# Designing a minibinder against a Chloroflexota Mrr-like protein

The target is the restriction system protein Mrr-like N-terminal domain-containing protein from Chloroflexota, possibly a single domain of it.

Target sequence: MNDRDVMPAFDMLMEELDAIVTHLNQQGAQLMQAKEYAQAREVIVKAEAVLAFQAKVKALQEEWVRLSVSSSKKTPRKKQPGQRVMTTMLKQGLRTPNEAFMLPILQALVQLGGSGRVIEVLDRVERMMKEQLNKYDYESLPSNPKELRWRNNAQWARLNLVQAGYLASDSPRGIWEISEAGRALVLEAKE

Starting binder: MSFKKLLGKLSKEERKILIKIFELLLELRKEFPDHPIFQGLEEKFYDNTGVDMDEVEEAFEEAAQ

All structures and effects described here are computed predictions, assessed at the binding interface, rather than measurements.

## Variant 1

The starting binder is the first template, meaning the best design so far. What does K9L, in its first helix, do?

Predicted affinity decreases. Binder Lys9 only grazes target Met1, and the leucine variant cannot be placed reliably on the target. So faint a contact does not explain the loss, and the template stays.

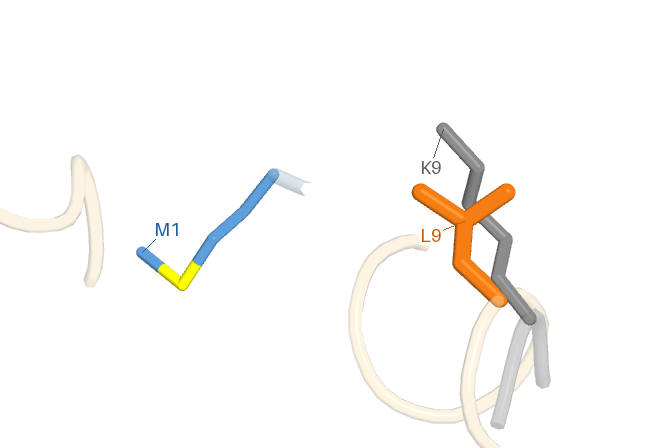
K9L is overlaid on the template's pose near target Met1, with the old side chain gray, the new one orange and target residues blue. Throughout, dashed lines are the polar contacts of just the one model drawn; the text follows the consensus of the predictions, so the two can differ.

## Variant 2

How does L25M, in the binder's second helix, compare with the template?

Predicted affinity is about the same. Leu25 brushes target Leu13 and Phe53, while methionine brushes only Phe53, and binder Leu18 loses contact with target Trp64. Neither side chain appears to fill this hydrophobic space, and the template keeps leucine.

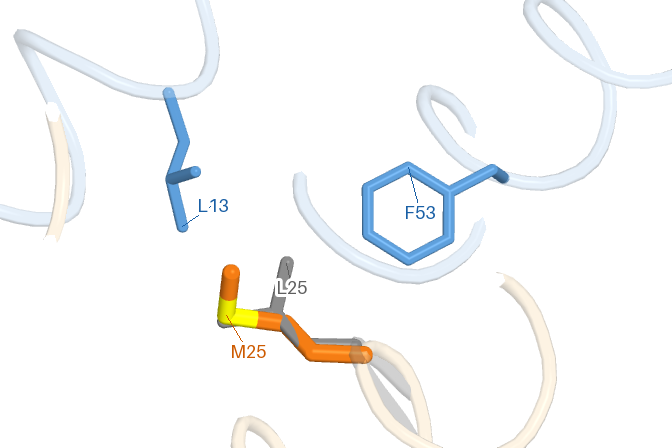
L25M is shown with target Leu13 and Phe53.

## Variant 3

What happens when the binder takes L24F/L28V/P36Q, spanning its second and third helices?

The combination decreases predicted affinity. In the template, Leu24 rests against target Phe53 and Lys56, Leu28 also meets Phe53, and Pro36 just reaches target Leu159. The variant's position is uncertain. Resizing both leucines may spoil the fit around Phe53, but no single change can be blamed, and none is kept.

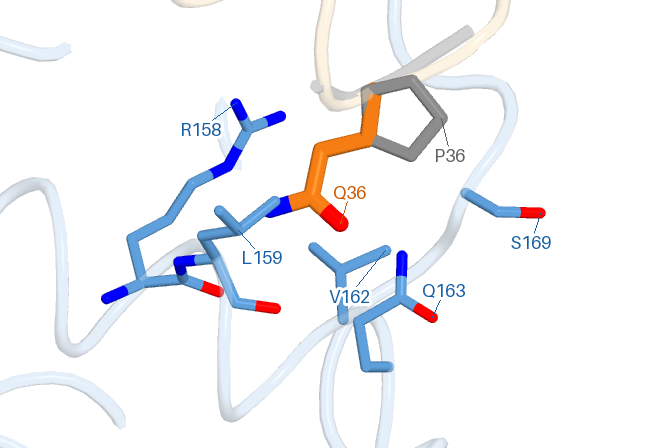
P36Q is overlaid on the template's pose near target Arg158, Leu159, Val162, Gln163 and Ser169.

## Variant 4

What is the effect of K20V in the binder's second helix together with Q39H/E42W in its third?

Predicted affinity decreases, so the template stands. Binder Lys20 lies against target Leu60, whereas Gln39 and Glu42 have no consistent partner. Valine is shorter than lysine and less suited to a helix, which might matter, but without a dependable model of the complex the cause remains open.

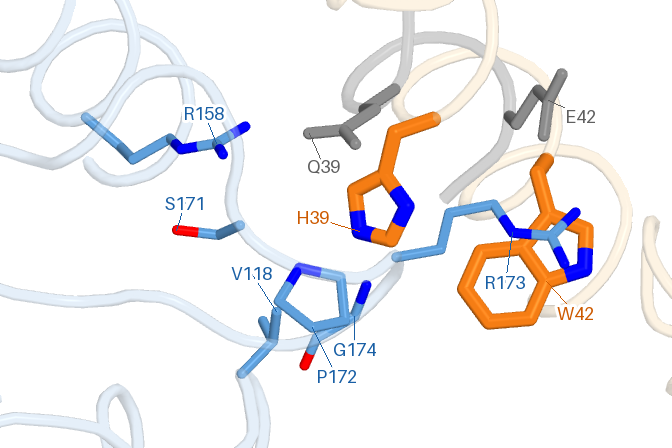
Q39H/E42W is overlaid on the template's pose near target Val118, Arg158, Arg173 and Gly174.

## Variant 5

What does F32Y do in the loop after the binder's second helix?

This change decreases predicted affinity and is dropped. Phe32 sits against target Lys46 and Ala49, and the tyrosine variant finds no clear placement. The added hydroxyl may crowd the site or lack a hydrogen-bond partner there.

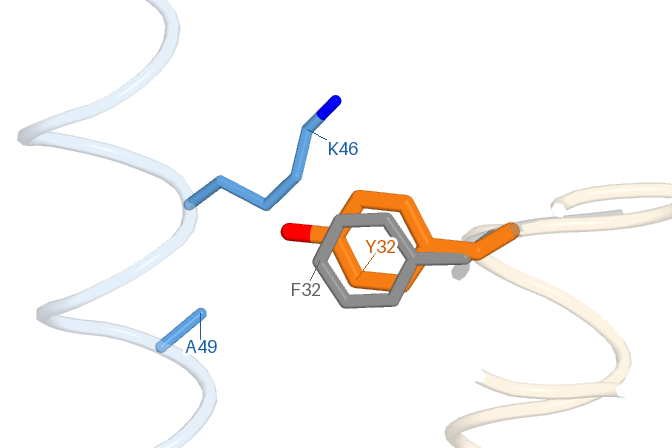
F32Y is overlaid on the template's pose beside target Lys46 and Ala49.

## Variant 6

How does the binder fare with K20Q/R29A in its second helix and E43Q in its third?

There is a large decrease in predicted affinity. Of these residues, only Lys20 has a steady contact in the template, with target Leu60, and the variant's binding geometry is unresolved. Each change removes a charge, but the contacts do not account for a loss this large. The template is retained.

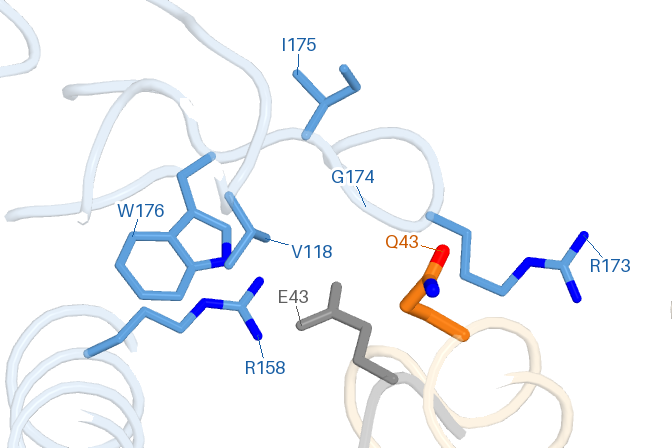
E43Q is overlaid on the template's pose near target Val118, Arg158, Arg173, Gly174 and Trp176.

## Variant 7

What follows from E13L, near the start of the binder's second helix?

Predicted affinity decreases, and glutamate stays. Binder Glu13 leans on target Leu67, so leucine looks like a natural hydrophobic partner, yet the variant has no trustworthy pose. The contacts offer no explanation.

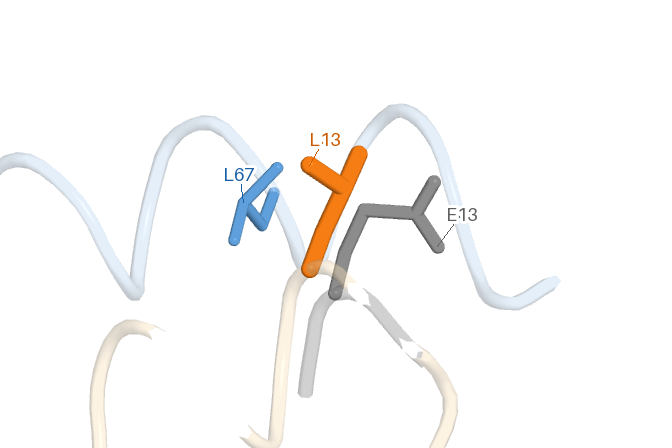
E13L is shown next to target Leu67.

## Variant 8

What does L10F/L25F/D47L do, changing the binder's first loop, second helix and third helix together?

Predicted affinity increases greatly, and this variant becomes the template. Binder Leu10 only skims target Asp3, but phenylalanine there nestles against Asn2, Asp3, Val6 and Trp64. Binder Phe25 turns light contacts with target Leu13 and Phe53 into firm ones. Binder Leu47 reaches target Ile119, where aspartate had no steady partner.

The pose also shifts: binder Leu41 takes over from Phe38 against target Ile20, and binder Glu43 forms a hydrogen bond to target Trp176. Burying more hydrophobic surface plausibly drives the gain, though this variant cannot divide the credit among the changes.

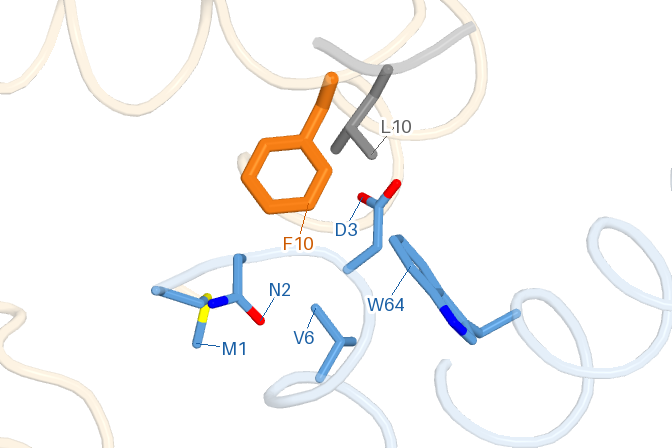
L10F is shown among target Met1, Asn2, Asp3, Val6 and Trp64.

## Variant 9

How does I17T/I21V/F32R, in the binder's second helix and the following loop, affect the template?

A steep decrease in predicted affinity results. In the template, Ile17 touches target Leu60, Glu63, Trp64 and Leu67; Ile21 touches target Phe10, Val57 and Leu60; and Phe32 touches target Lys46 and Ala49. The variant cannot be positioned with confidence. Making these hydrophobic residues smaller or more polar probably weakens the interface, although their separate effects are unknown. All three changes are discarded.

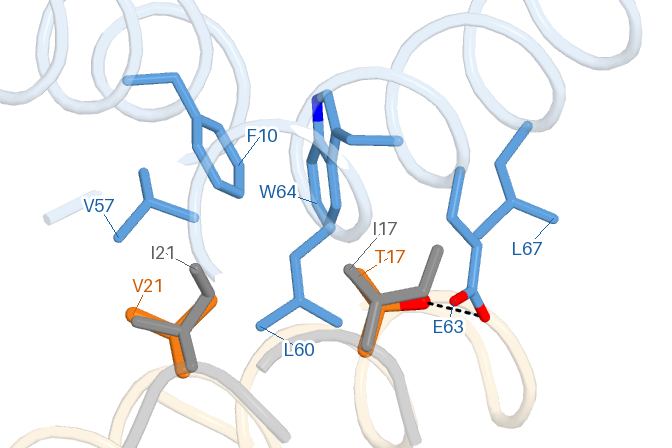
I17T/I21V is shown with target Phe10, Val57, Leu60, Glu63, Trp64 and Leu67.

## Variant 10

What happens with T49F, at the end of the binder's third helix?

Predicted affinity decreases sharply. Thr49 touches target Met1, and their backbones share a hydrogen bond. Phenylalanine meets target Ala9 instead, while binder Leu6 loses Met1 and binder Phe10 loses target Asn2 and Asp3. New salt bridges, from binder Lys9 to target Asp3 and binder Glu14 to target Arg4, do not appear to compensate. The ring may be too bulky for this edge of the interface, and threonine stays.

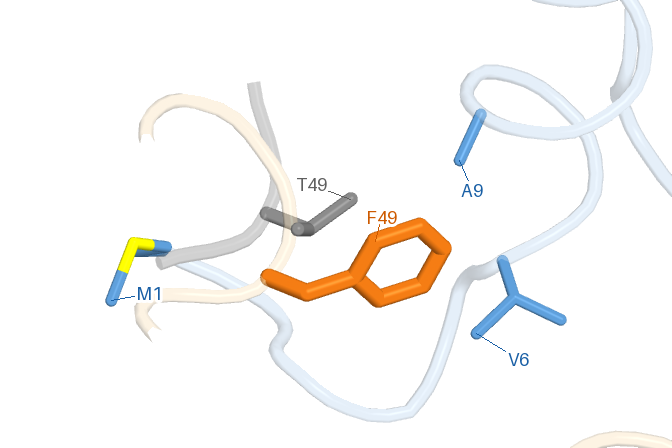
T49F is shown near target Met1, Val6 and Ala9.

## Variant 11

What does K9L do in the current template, which carries L10F/L25F/D47L?

It decreases predicted affinity substantially and is not kept. Lys9 has only a glancing contact with target Met1, while leucine settles against Asp3. Binder Leu6 and Thr49 both lose Met1, and binder Phe10 trades target Asn2 for Arg4. Lysine may suit this acidic neighborhood better than leucine, which would fit both tests of the change.

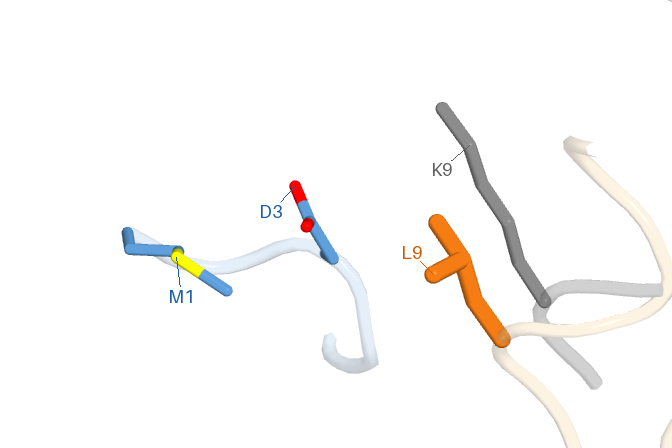
K9L is shown beside target Met1 and Asp3.

## Variant 12

How does P36Y, at the start of the binder's third helix, compare?

Predicted affinity is essentially unchanged. Tyrosine keeps proline's contacts with target Leu159 and Val162 and adds a hydrogen bond to Gln163, while binder Lys20 gains a salt bridge to target Glu63. However, binder Ile37 loses target Leu159, and contacts with target Met1 and Asn2 slip. Gains and losses seem to cancel, so the template keeps proline.

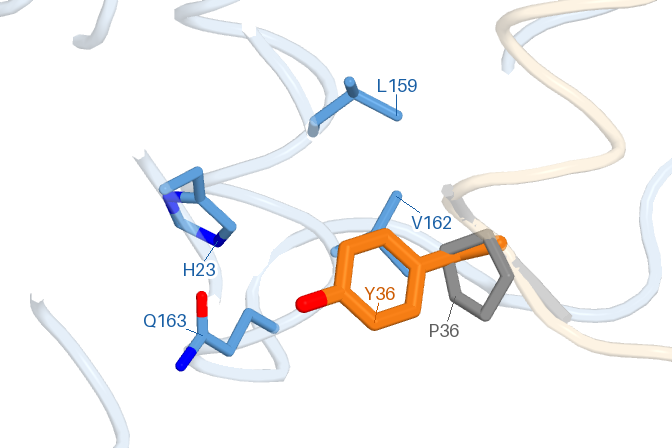
P36Y is shown with target His23, Leu159, Val162 and Gln163.

## Variant 13

What is the effect of I21L, in the middle of the binder's second helix?

Predicted affinity increases, making this the new template. Both residues touch target Phe10 and Leu60, but leucine reaches Leu13 in place of Val57. Binder Lys20 also forms a salt bridge with target Glu63, and binder Lys44 meets target Glu147. Leucine is the same size as isoleucine but branches farther from the backbone, which may fit this hydrophobic groove better.

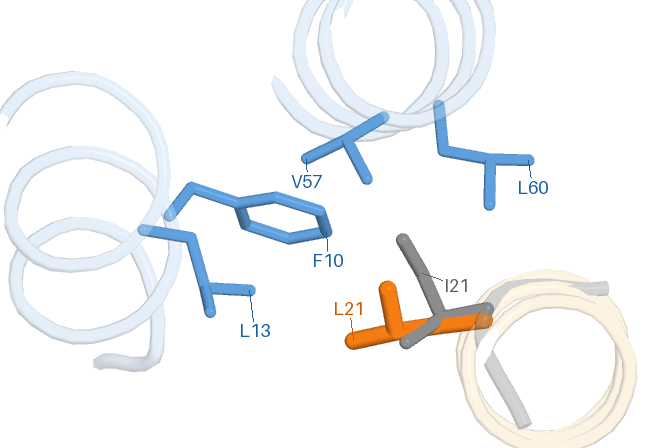
I21L is shown among target Phe10, Leu13, Val57 and Leu60.

## Variant 14

What does T49F do now that the binder has Leu21?

The change decreases predicted affinity, so threonine remains. Here Thr49 merely grazes target Ala9, and phenylalanine presses against it. Binder Leu21 gains target Val57, but binder Phe25 loses target Leu13, Lys20 loses its salt bridge to target Glu63, and Lys44 loses contact with target Glu147. As in variant 10, the ring seems to buy a local contact at the expense of the fit elsewhere.

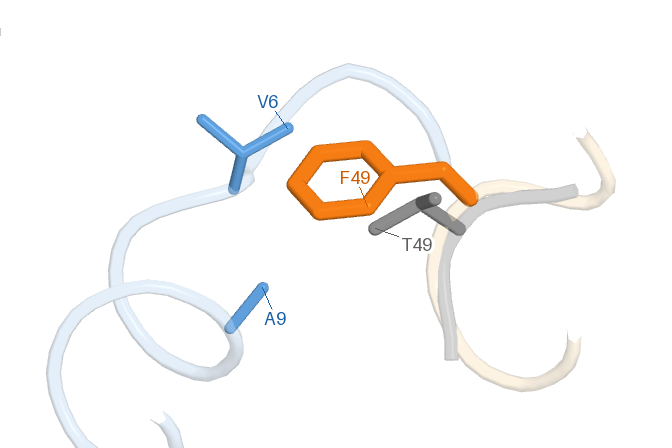
T49F is shown near target Val6 and Ala9.

## Variant 15

How does the binder respond to F45A, in its third helix?

Predicted affinity shows a large decrease, and the template is kept. Phe45 covers target Met12 and Leu13, whereas alanine scarcely reaches Met12. Binder Leu21 also loses Leu13, and binder Lys44 loses its salt bridge to target Glu147. Removing the ring probably leaves a hydrophobic gap and loosens the surrounding contacts.

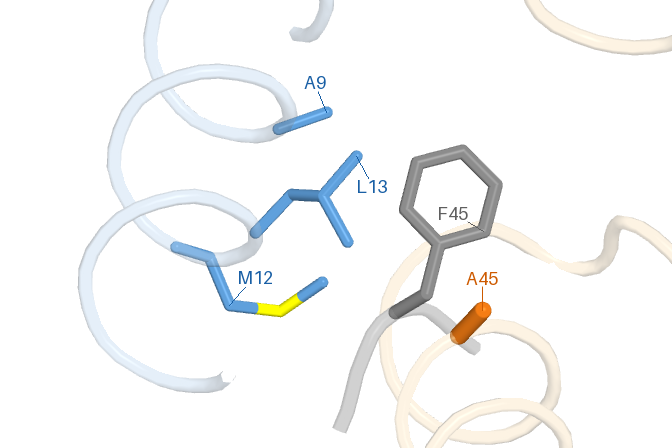
F45A is shown with target Ala9, Met12 and Leu13.

## Variant 16

What comes of H35D, in the loop before the binder's third helix?

It increases predicted affinity and is carried forward in the template. Histidine lies against target Lys46, and aspartate preserves that contact while adding a salt bridge. Binder Phe38 also gains Lys46 and binder Leu18 gains target Met1, although the bridge from binder Lys20 to target Glu63 disappears. Pairing a negative charge with the lysine is the likely benefit.

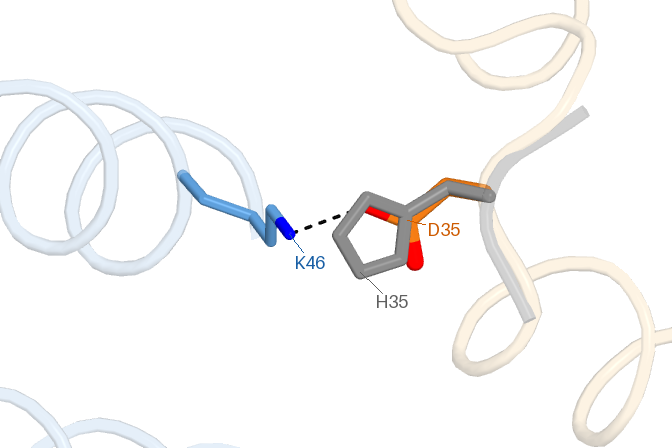
H35D is shown next to target Lys46.

## Variant 17

What happens when F25L restores the starting residue in the binder's second helix?

Predicted affinity decreases steeply, so phenylalanine stays. Phe25 spans target Leu13 and Phe53, while leucine holds only Phe53. Binder Leu41 loses target Leu17 and binder Leu18 loses target Met1, despite some new contacts elsewhere. This reversal isolates one change from variant 8 and suggests that the ring fills a space that leucine, like methionine in variant 2, leaves partly empty.

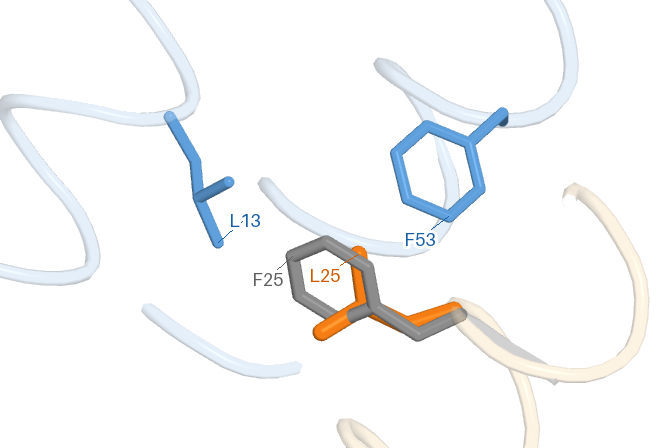
F25L is shown with target Leu13 and Phe53.

## Variant 18

What does L21K do in the binder's second helix?

Predicted affinity decreases, and the template keeps leucine. Lysine still touches target Phe10 and Leu60, adds Met7 and forms a hydrogen bond to Gln61, but it gives up Leu13. Binder Leu18 also loses target Met1 and Trp64, while binder Lys9 gains a salt bridge to target Asp3. The new polar contacts probably cannot repay the cost of putting a charge in a hydrophobic groove.

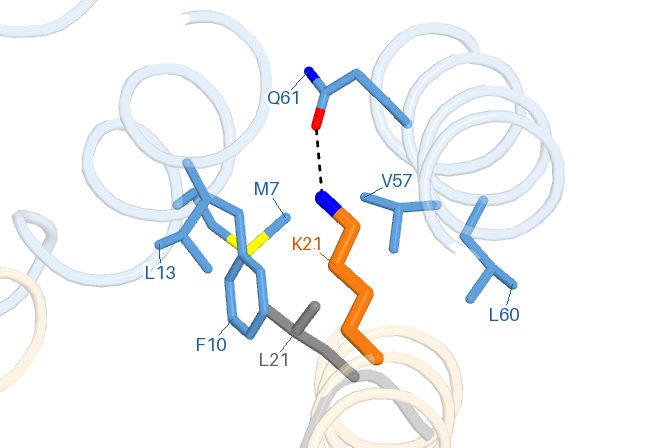
L21K is shown among target Met7, Phe10, Leu13, Val57, Leu60 and Gln61.

## The overall best design

Variant 16 is the best design, carrying L10F/I21L/L25F/H35D/D47L. Its interface is modelled with confidence, and its predicted affinity is far higher than that of the starting binder.

Final sequence: MSFKKLLGKFSKEERKILIKLFELFLELRKEFPDDPIFQGLEEKFYLNTGVDMDEVEEAFEEAAQ

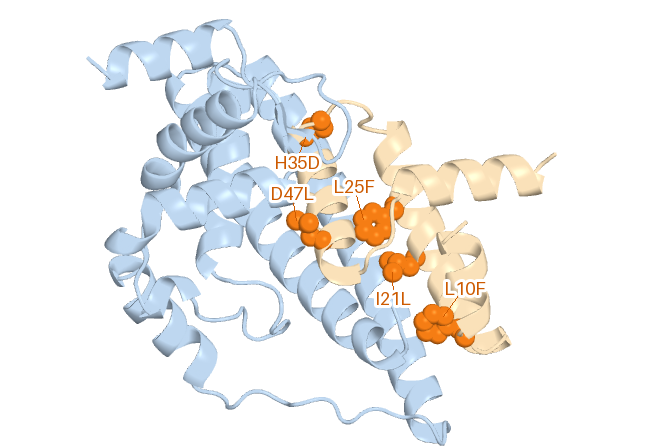
The whole final complex shows the target in pale blue and the binder in pale orange, with side chains that differ from the start as orange spheres.

## What this target wants from a binder

The predictions favor a well-filled hydrophobic center around target Leu13. The clearest evidence is for binder Phe25, spanning target Leu13 and Phe53; binder Phe45, covering target Met12 and Leu13; and binder Leu21, meeting target Phe10, Leu13 and Leu60.

Binder Ile17, Leu24 and Leu28 extend this surface from target Trp64 to Phe53. Binder Phe10 sits by target Val6 and Trp64, and binder Leu47 by target Val118 and Ile119. Hydrophobic side chains appear to suit all these positions, though none is tested alone.

Around the center, the models favor complementary charges, most clearly binder Asp35 against target Lys46, with Phe32 alongside. The final model also pairs binder Lys44 with target Glu16 and Glu147, and binder Glu42 with target Arg173.

The predictions argue against shrinking the binder's rings at positions 25 and 45, placing lysine at 21, adding a hydroxyl to Phe32, or putting phenylalanine at 49. They also disfavor leucine in place of binder Lys9 or Glu13. Extra hydrophobic bulk is predicted to help where it fills a gap without disturbing the contacts around it.